# Designing a minibinder for bacterial peptide-methionine (R)-S-oxide reductase

Target, a bacterial peptide-methionine (R)-S-oxide reductase: MKTFKQIILSFSLLLISANASELNWDKTQLKPLNYEEKRVILNKGTERAFTGKYDKFYEKGTYVCKQCGNPLYKSSSKFNSGCGWPAFDDEIDGAVKRVPDAWRTEIVCARCGGHLGHVFEGEGFTATNTRHCVNSISMEFIPETNHKK

Starting binder: MSEEEKKIKEYKKNRKAISKLGKKYVKKDDKLIKKLLEKAKDKEELMKKIDKLNDIFNDAAENPDITPELLKKLHKKLFDSMKEAYEKLVKE

Predicted starting complex, target first:
């Protein structure tokens, strides 16, 4: 059951979105986005398969939302699906929101609503039986800088 | 082997074939897209059209029911569309 705080927080997020939609999507308020980044993050396009920065990338760290910095996935959840986009079998708890999209299920950043990609269930690639198929353009990788020293 | 296990095995085999085709087609498309961009007067408008074709291809490639045969047929239509655009640009 949702608590009163959870309801108020969700409502406040909606109000922030409504009041700041132009500013949040204004090129001067967020990182300058190139044409391809806008096409994917704002307009729900898909980057070309096998071209993404993180497609064949397996360094330790955290993937955050390119637009707002929300932590989305840990590198430990990344796996090779061979499908041409970064694949994760689990999200950081609460980081991703699912939205119906015809025969697919869209995933968006739970904080800012930026388009991430799609999620698929039942494919059998890993024990979670879940594949978050995510555009590299929608993410920024933060390397693990832990205690290497 | 159960029927469910057979379906998962066949699905994974199919996804592997689709991935191999996708890699091949990205390389083939890049050559033509480069030529198109070199000839285009309005590169931004051309990229918008190419992006729509890429979205169509990506949607089909992610479809769980896609087959290599259907993906090949789709790619040929999309590739031929880009070739027609190039031929028009050359005539200008």
């Amino acid at each position: 059951m949702k608590t009163f705080k959870q309801i108020i927080l969700s409502f406040s997020l909606l109000l922030i979105s409504a009041n700041a939609s132009e500013l949040n999507w204004d090129k001067t308020q967020l990182k300058p986005l190139n044409y391809e980044e806008k096409r994917v993050i704002l307009n729900k396009g898909t980057e070309r398969a096998f071209t993404g920065k993180y497609d064949k990338f397996y360094e330790k760290g955290t993937y955050v939302c390119k637009q707002c910095g929300n932590p989305l996935y840990k590198s430990s959840s990344k796996f090779n699906s061979g499908c041409g986009w970064p694949a994760f079998d689990d999200e950081i708890d609460g980081a991703v929101k699912r939205v119906p999209d015809a025969w697919r299920t869209e995933i968006v950043c739970a904080r800012c609503g930026g388009h991430l990609g799609h999620v698929f269930e039942g494919e059998g690639f890993t024990a979670t039986n879940t594949r978050h198929c995510v555009n590299s353009i929608s993410m920024e990788f933060i390397p693990e800088t832990n205690h290497k020293k | 082997m159960s029927e469910e296990e057979k379906k998962i095995k066949e699905y994974k085999k199919n996804r592997k074939a689709i991935s191999k085709l996708g890699k091949k087609y990205v390389k083939k498309d890049d050559k033509l897209i480069k030529k198109l961009l070199e000839k285009a007067k309005d590169k931004e408008e051309l990229m918008k059209k190419i992006d729509k074709l890429n979205d169509i291809f990506n949607d089909a490639a992610e479809n769980p029911d896609i087959t290599p045969e259907l993906l090949k047929k789709l790619h040929k239509k999309l590739f031929d569309s880009m070739k027609e655009a190039y031929e028009k640009l050359v005539k200008e």

All structures and binding outcomes here are computed predictions, and none comes from an experiment.

## Along binder helices 1 and 2

Round 1. What does K12→H/N58→V, in helices 1 and 2, do to the starting binder?

Prediction: It binds far better, and this becomes the working design. K12 hydrogen-bonded to the backbone of target G124; H12 bonds to that of E123 instead and packs against target F125. V58, like the asparagine it replaces, rests on target W85. A ring and a nonpolar side chain plausibly suit these aromatic neighbors, but neither mutation can be credited alone.

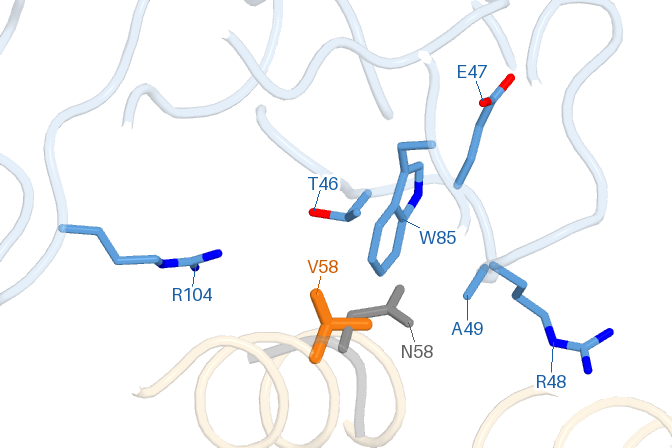
N58→V near target T46, W85 and R104, with the old side chain gray, the new one orange and target residues blue. The close-ups each come from a single predicted structure, whose polar contacts are dashed; only those that persist from model to model count as bonds in the text.

Round 2. How does D29→E/K48→M, in the same helices, compare with the working design?

Prediction: The pair binds far worse and is dropped. Binder D29 only grazed target R48, as binder K48 did target Y35. The variant has no reliable docked position, and such faint original contacts do not explain the loss.

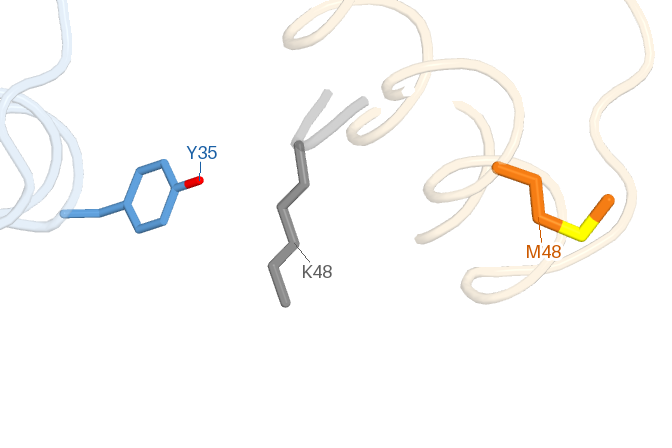
K48→M beside target Y35, with the variant overlaid on the earlier design's pose.

Round 3. What follows from D51→Q/N54→V in helix 2?

Prediction: Binding is far worse, so the working design stands. Binder D51 formed a salt bridge with target R39, despite the nearby negative E36, and binder N54 hydrogen-bonded to the backbone of target T46. No dependable pose emerges. Glutamine lacks the charge and valine the hydrogen-bonding group, so either could be responsible.

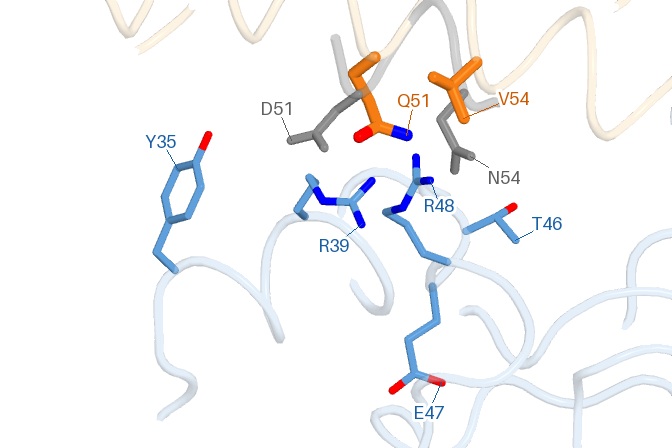
D51→Q/N54→V with target Y35, R39, T46 and R48.

## Helix 1 and the loop after helix 2

Round 4. How does the binder take Y11→R/N63→Q, in helix 1 and the loop?

Prediction: It binds worse, and neither mutation is kept. Y11 packed against and hydrogen-bonded to target E123, whereas R11 bonds to the backbone of target G122. Q63 preserves the contact with target W103, but binder D59 loses its hold on that tryptophan. Either change could matter.

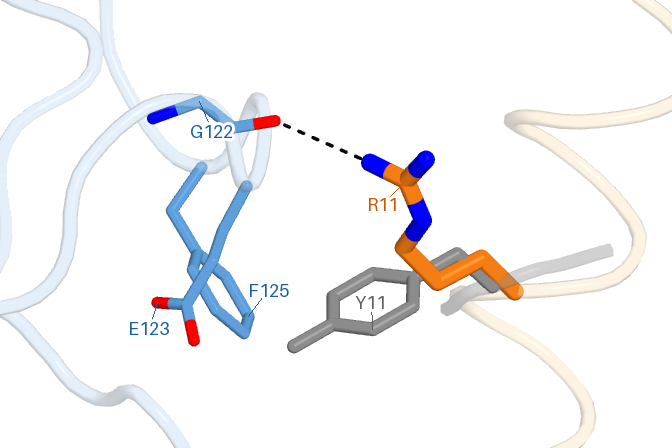
Y11→R beside target G122, E123 and F125.

Round 5. What about S19→G/K23→D, both in helix 1?

Prediction: This variant binds far worse and is discarded. S19 hydrogen-bonded to the backbone of target G82, while G19 merely brushes G82 and F50. D23 still packs on target F50, as the lysine did. Glycine removes a hydroxyl and tends to loosen helices, though the charge reversal may also contribute.

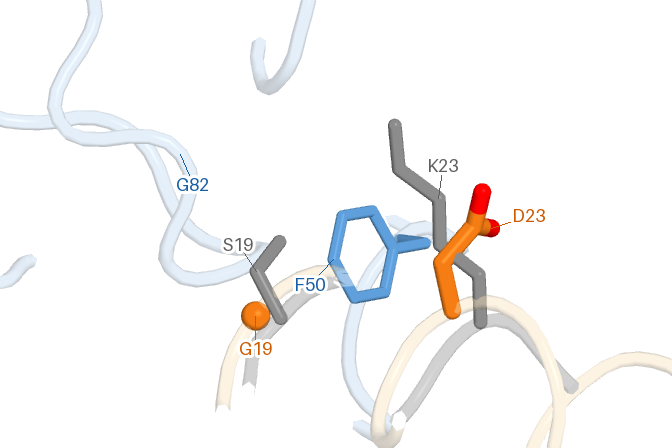
S19→G/K23→D near target F50 and G82.

Round 6. What does K23→E do by itself?

Prediction: Binding is worse, and K23 stays. The glutamate keeps the packing on target F50 and adds a salt bridge with target K56. That looks favorable, so the contacts do not account for the result; a new charge pair is no guarantee of improvement.

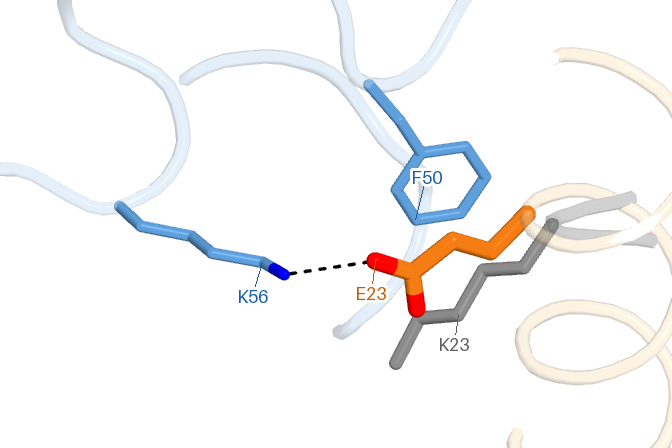
K23→E with target F50 and K56.

Round 7. How does K23→I/P64→R, in helix 1 and the loop, fare?

Prediction: It binds worse and is set aside. I23 still meets target F50. P64 lay against target W103, but R64 instead hydrogen-bonds to the backbone of target E121, and binder E62 also stops packing on W103. Uncovering the tryptophan may be costly, although its share is not isolated.

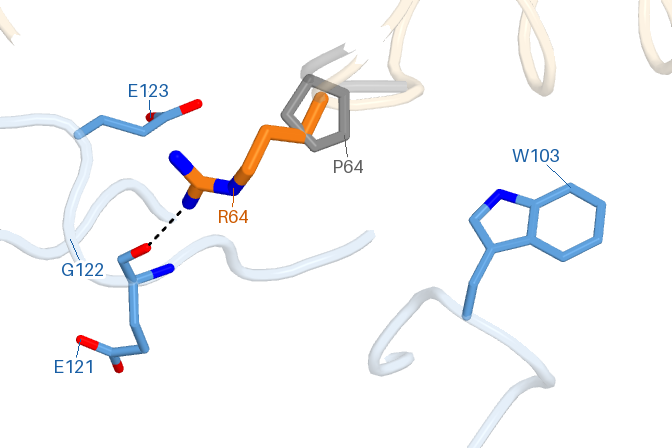
P64→R near target W103, E121 and E123.

Round 8. What happens with Y11→R alone?

Prediction: The binder binds far worse, so Y11 remains. The tyrosine's packing and hydrogen bond with target E123 give way to glancing contact with G122 and E123, while binder R15 gains packing on target C83. Arginine forms no salt bridge with E123 here or in round 4, suggesting that tyrosine's fit matters more than an opposite charge.

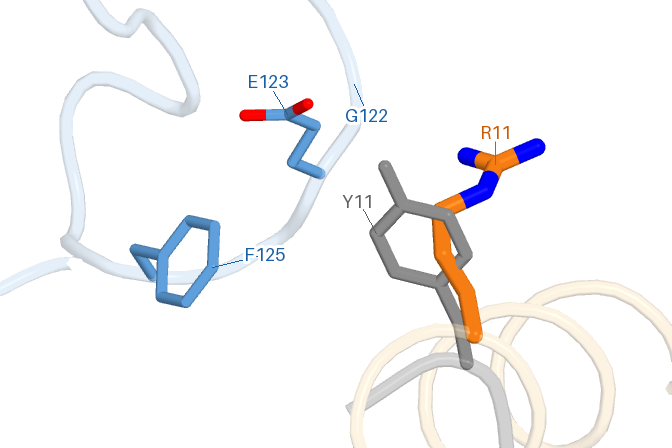
Y11→R with target G122, E123 and F125.

Round 9. What is the effect of R15→L in helix 1?

Prediction: Far worse binding leaves the working design unchanged. R15 hardly reached target F125; L15 packs against it, and binder D51 gains a hydrogen bond to target Y35. However, binder D59 loses its hydrogen bond to target W103, and binder E62 its packing on target F120. The local gain may come at the expense of fit elsewhere.

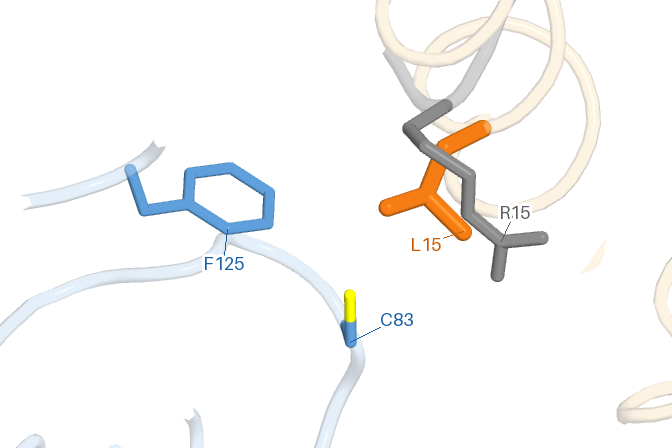
R15→L near target C83 and F125.

## Helix 2 and the target's tryptophans

Round 10. How does V58→K, in helix 2, turn out?

Prediction: It binds far worse and is not kept. Lysine retains valine's contact with target W85 and adds T46, but brings a positive charge close to target R104. Binder D55 trades its hydrogen bond to the T46 backbone for one to the side chain and a salt bridge with R104, while binder E44 meets target Y35. Repulsion and crowding may outweigh these additions.

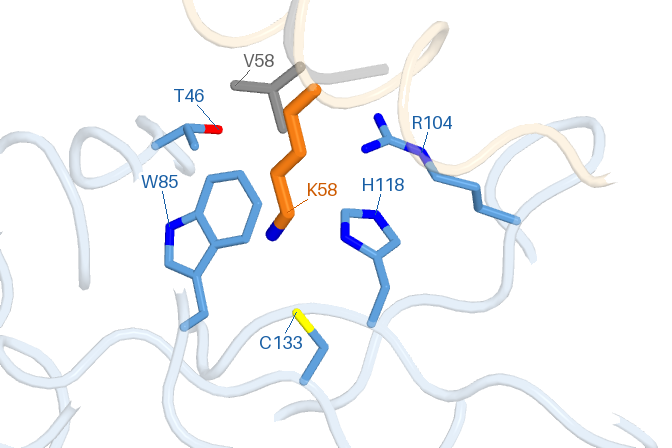
V58→K among target T46, W85, R104 and H118.

Round 11. And V58→F?

Prediction: Binding is again far worse, so V58 stays. Where valine sat against target W85, phenylalanine yields no trustworthy pose. Together with the lysine result, this suggests that the site has room only for a compact side chain.

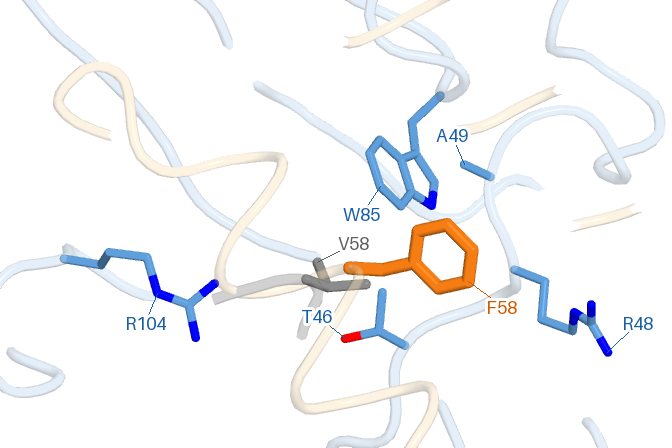
V58→F with target T46, R48, W85 and R104.

Round 12. What comes of N63→L in the loop?

Prediction: It binds about as well, and N63 is retained. Leucine packs on target W103, as asparagine did. Binder D51 gains a hydrogen bond to target Y35 and binder D55 packs on target G45, while binder D59 and E62 give up contacts around target W103 and R104. These changes may roughly cancel.

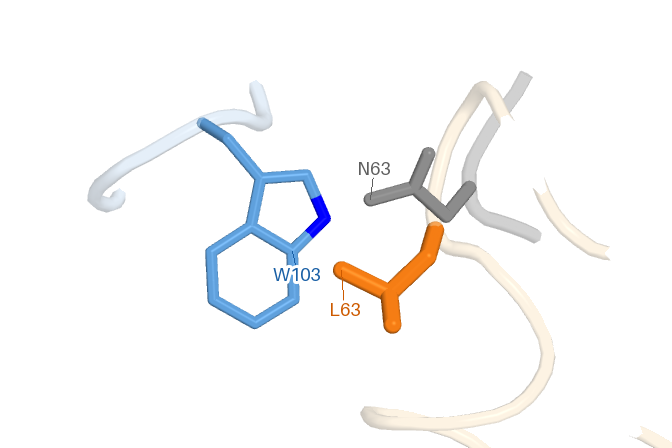
N63→L beside target W103.

Round 13. Where does D29→Y/D55→N, in helices 1 and 2, lead?

Prediction: The variant binds far worse and is dropped. Binder D29 only skimmed target R48, whereas binder D55 formed a salt bridge with target R39 and a hydrogen bond to the T46 backbone. No convincing pose remains. Losing that salt bridge is a plausible cause, but D29 also changed in round 2, with a similar result.

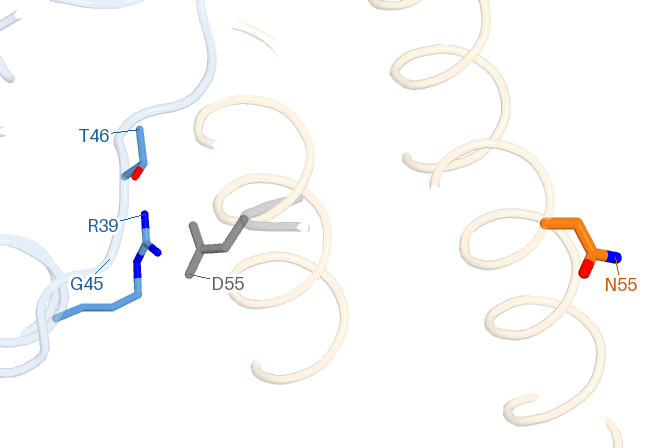
D55→N near target R39, G45 and T46, with the variant overlaid on the earlier design's pose.

## Helix 3 and the loop before it

Round 14. What does L71→Y, in helix 3, do?

Prediction: It binds better and joins the working design. Neither leucine nor tyrosine makes steady contact with the target. Elsewhere, binder S19 gains packing on target G82, binder V26 moves from target A49 to F50, and binder D59 and N63 stop packing on target W103. The benefit seems indirect, perhaps through the way the binder's helices sit together.

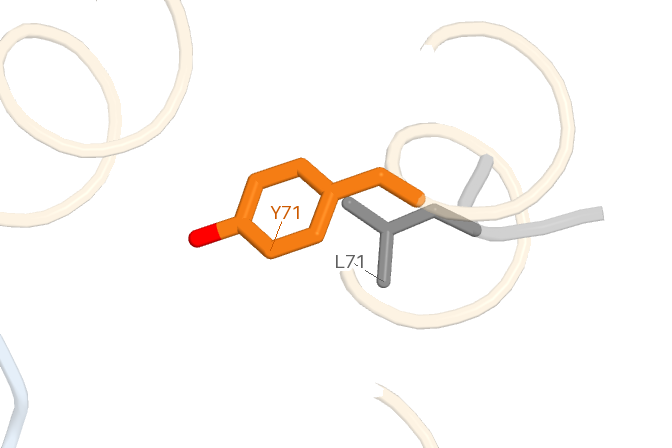
L71→Y, with no target residue close enough to be drawn.

Round 15. How does E62→F/N63→L, where helix 2 meets the loop, compare?

Prediction: Binding is far worse, and both mutations are discarded. Binder E62 packed against target W103, R104 and F120 and formed a salt bridge with R104; binder N63 only brushed W103. The variant cannot be placed with confidence. Since N63→L was neutral before Y71 arrived, losing the glutamate is the likelier cause.

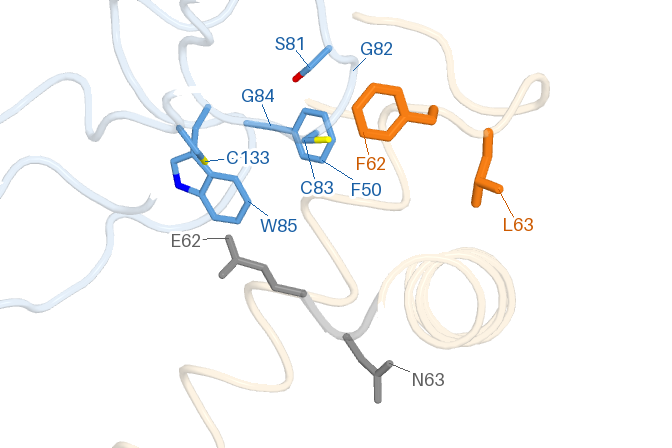
E62→F/N63→L with target F50, C83 and W85, the variant overlaid on the earlier design's pose.

Round 16. What about N63→D alone?

Prediction: It binds far worse, so N63 stays. The asparagine's light touch on target W103 explains little, and the variant has no reliable pose. Because leucine was tolerated here, the added negative charge near binder D59 and E62 may be the problem.

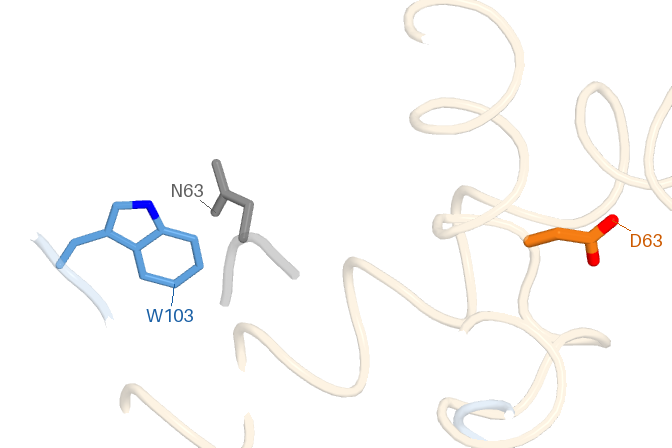
N63→D beside target W103, with the variant overlaid on the earlier design's pose.

## Helix 1 against the target's loops

Round 17. What does K23→F bring?

Prediction: The binder binds worse and keeps K23. Phenylalanine maintains the packing on target F50 and removes a positive charge near target K56. Every substitution tried here preserves the F50 contact, so these contacts do not reveal why lysine is preferred.

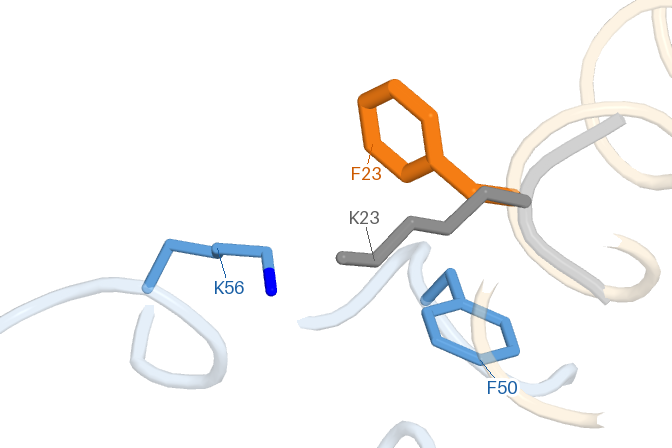
K23→F with target F50 and K56.

Round 18. How does I8→F, early in helix 1, fare?

Prediction: It binds worse and is left out. I8 lightly touched target E123 and G124. F8 packs on G124, but the binder shifts and its H12 loses packing on that same glycine. The larger ring may displace an existing contact.

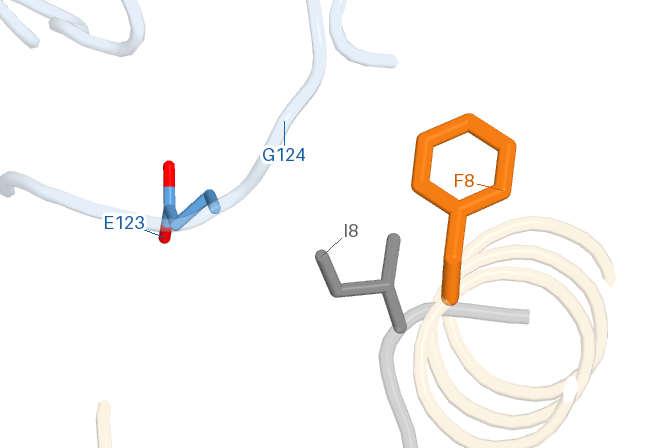
I8→F beside target E123 and G124.

## What the target wants

The best design comes from round 14 and carries K12→H/N58→V/L71→Y. It is predicted to bind far better than the starting binder, with a confidently modelled interface.

Final binder: MSEEEKKIKEYHKNRKAISKLGKKYVKKDDKLIKKLLEKAKDKEELMKKIDKLNDIFVDAAENPDITPELYKKLHKKLFDSMKEAYEKLVKE

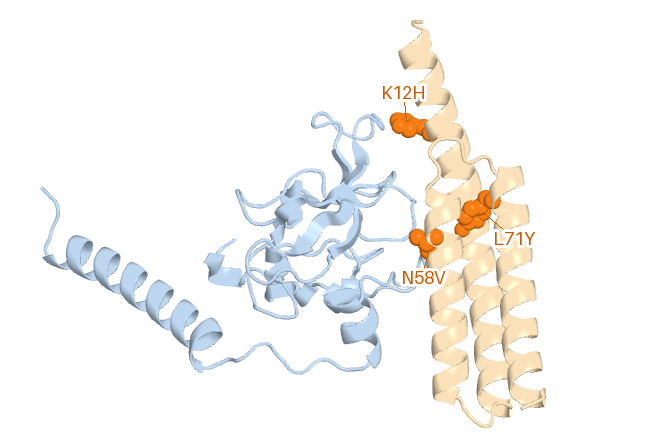
The whole final complex, with the target pale blue, the binder pale orange and side chains that differ from the start shown as orange spheres.

On binder helix 1, the predictions favor rings that can hydrogen-bond, Y11 and H12, against target E123 and F125. They also favor keeping binder R15 by target C83, the hydroxyl of S19 by target G82, and K23 on target F50. Binder D30 pairs with target R48, though it was never varied.

On helix 2, the favored pattern is a compact, nonpolar V58 against target W85, flanked by acidic residues: binder D51 and D55 for target R39, and binder D59 and E62 for target R104. Binder N54 bonds to the backbone of target T46, and binder P64 covers target W103. Support for these flanking positions comes from modelled contacts and paired mutations, so their individual importance is less certain. Binder Y71 appears to help from outside the interface.

The predictions argue against long or bulky side chains at binder position 58, phenylalanine at 8, arginine at 11 and aspartate at 63. They also discourage choosing a mutation for one attractive new contact, since an added salt bridge or hydrophobic contact often accompanies worse predicted binding here.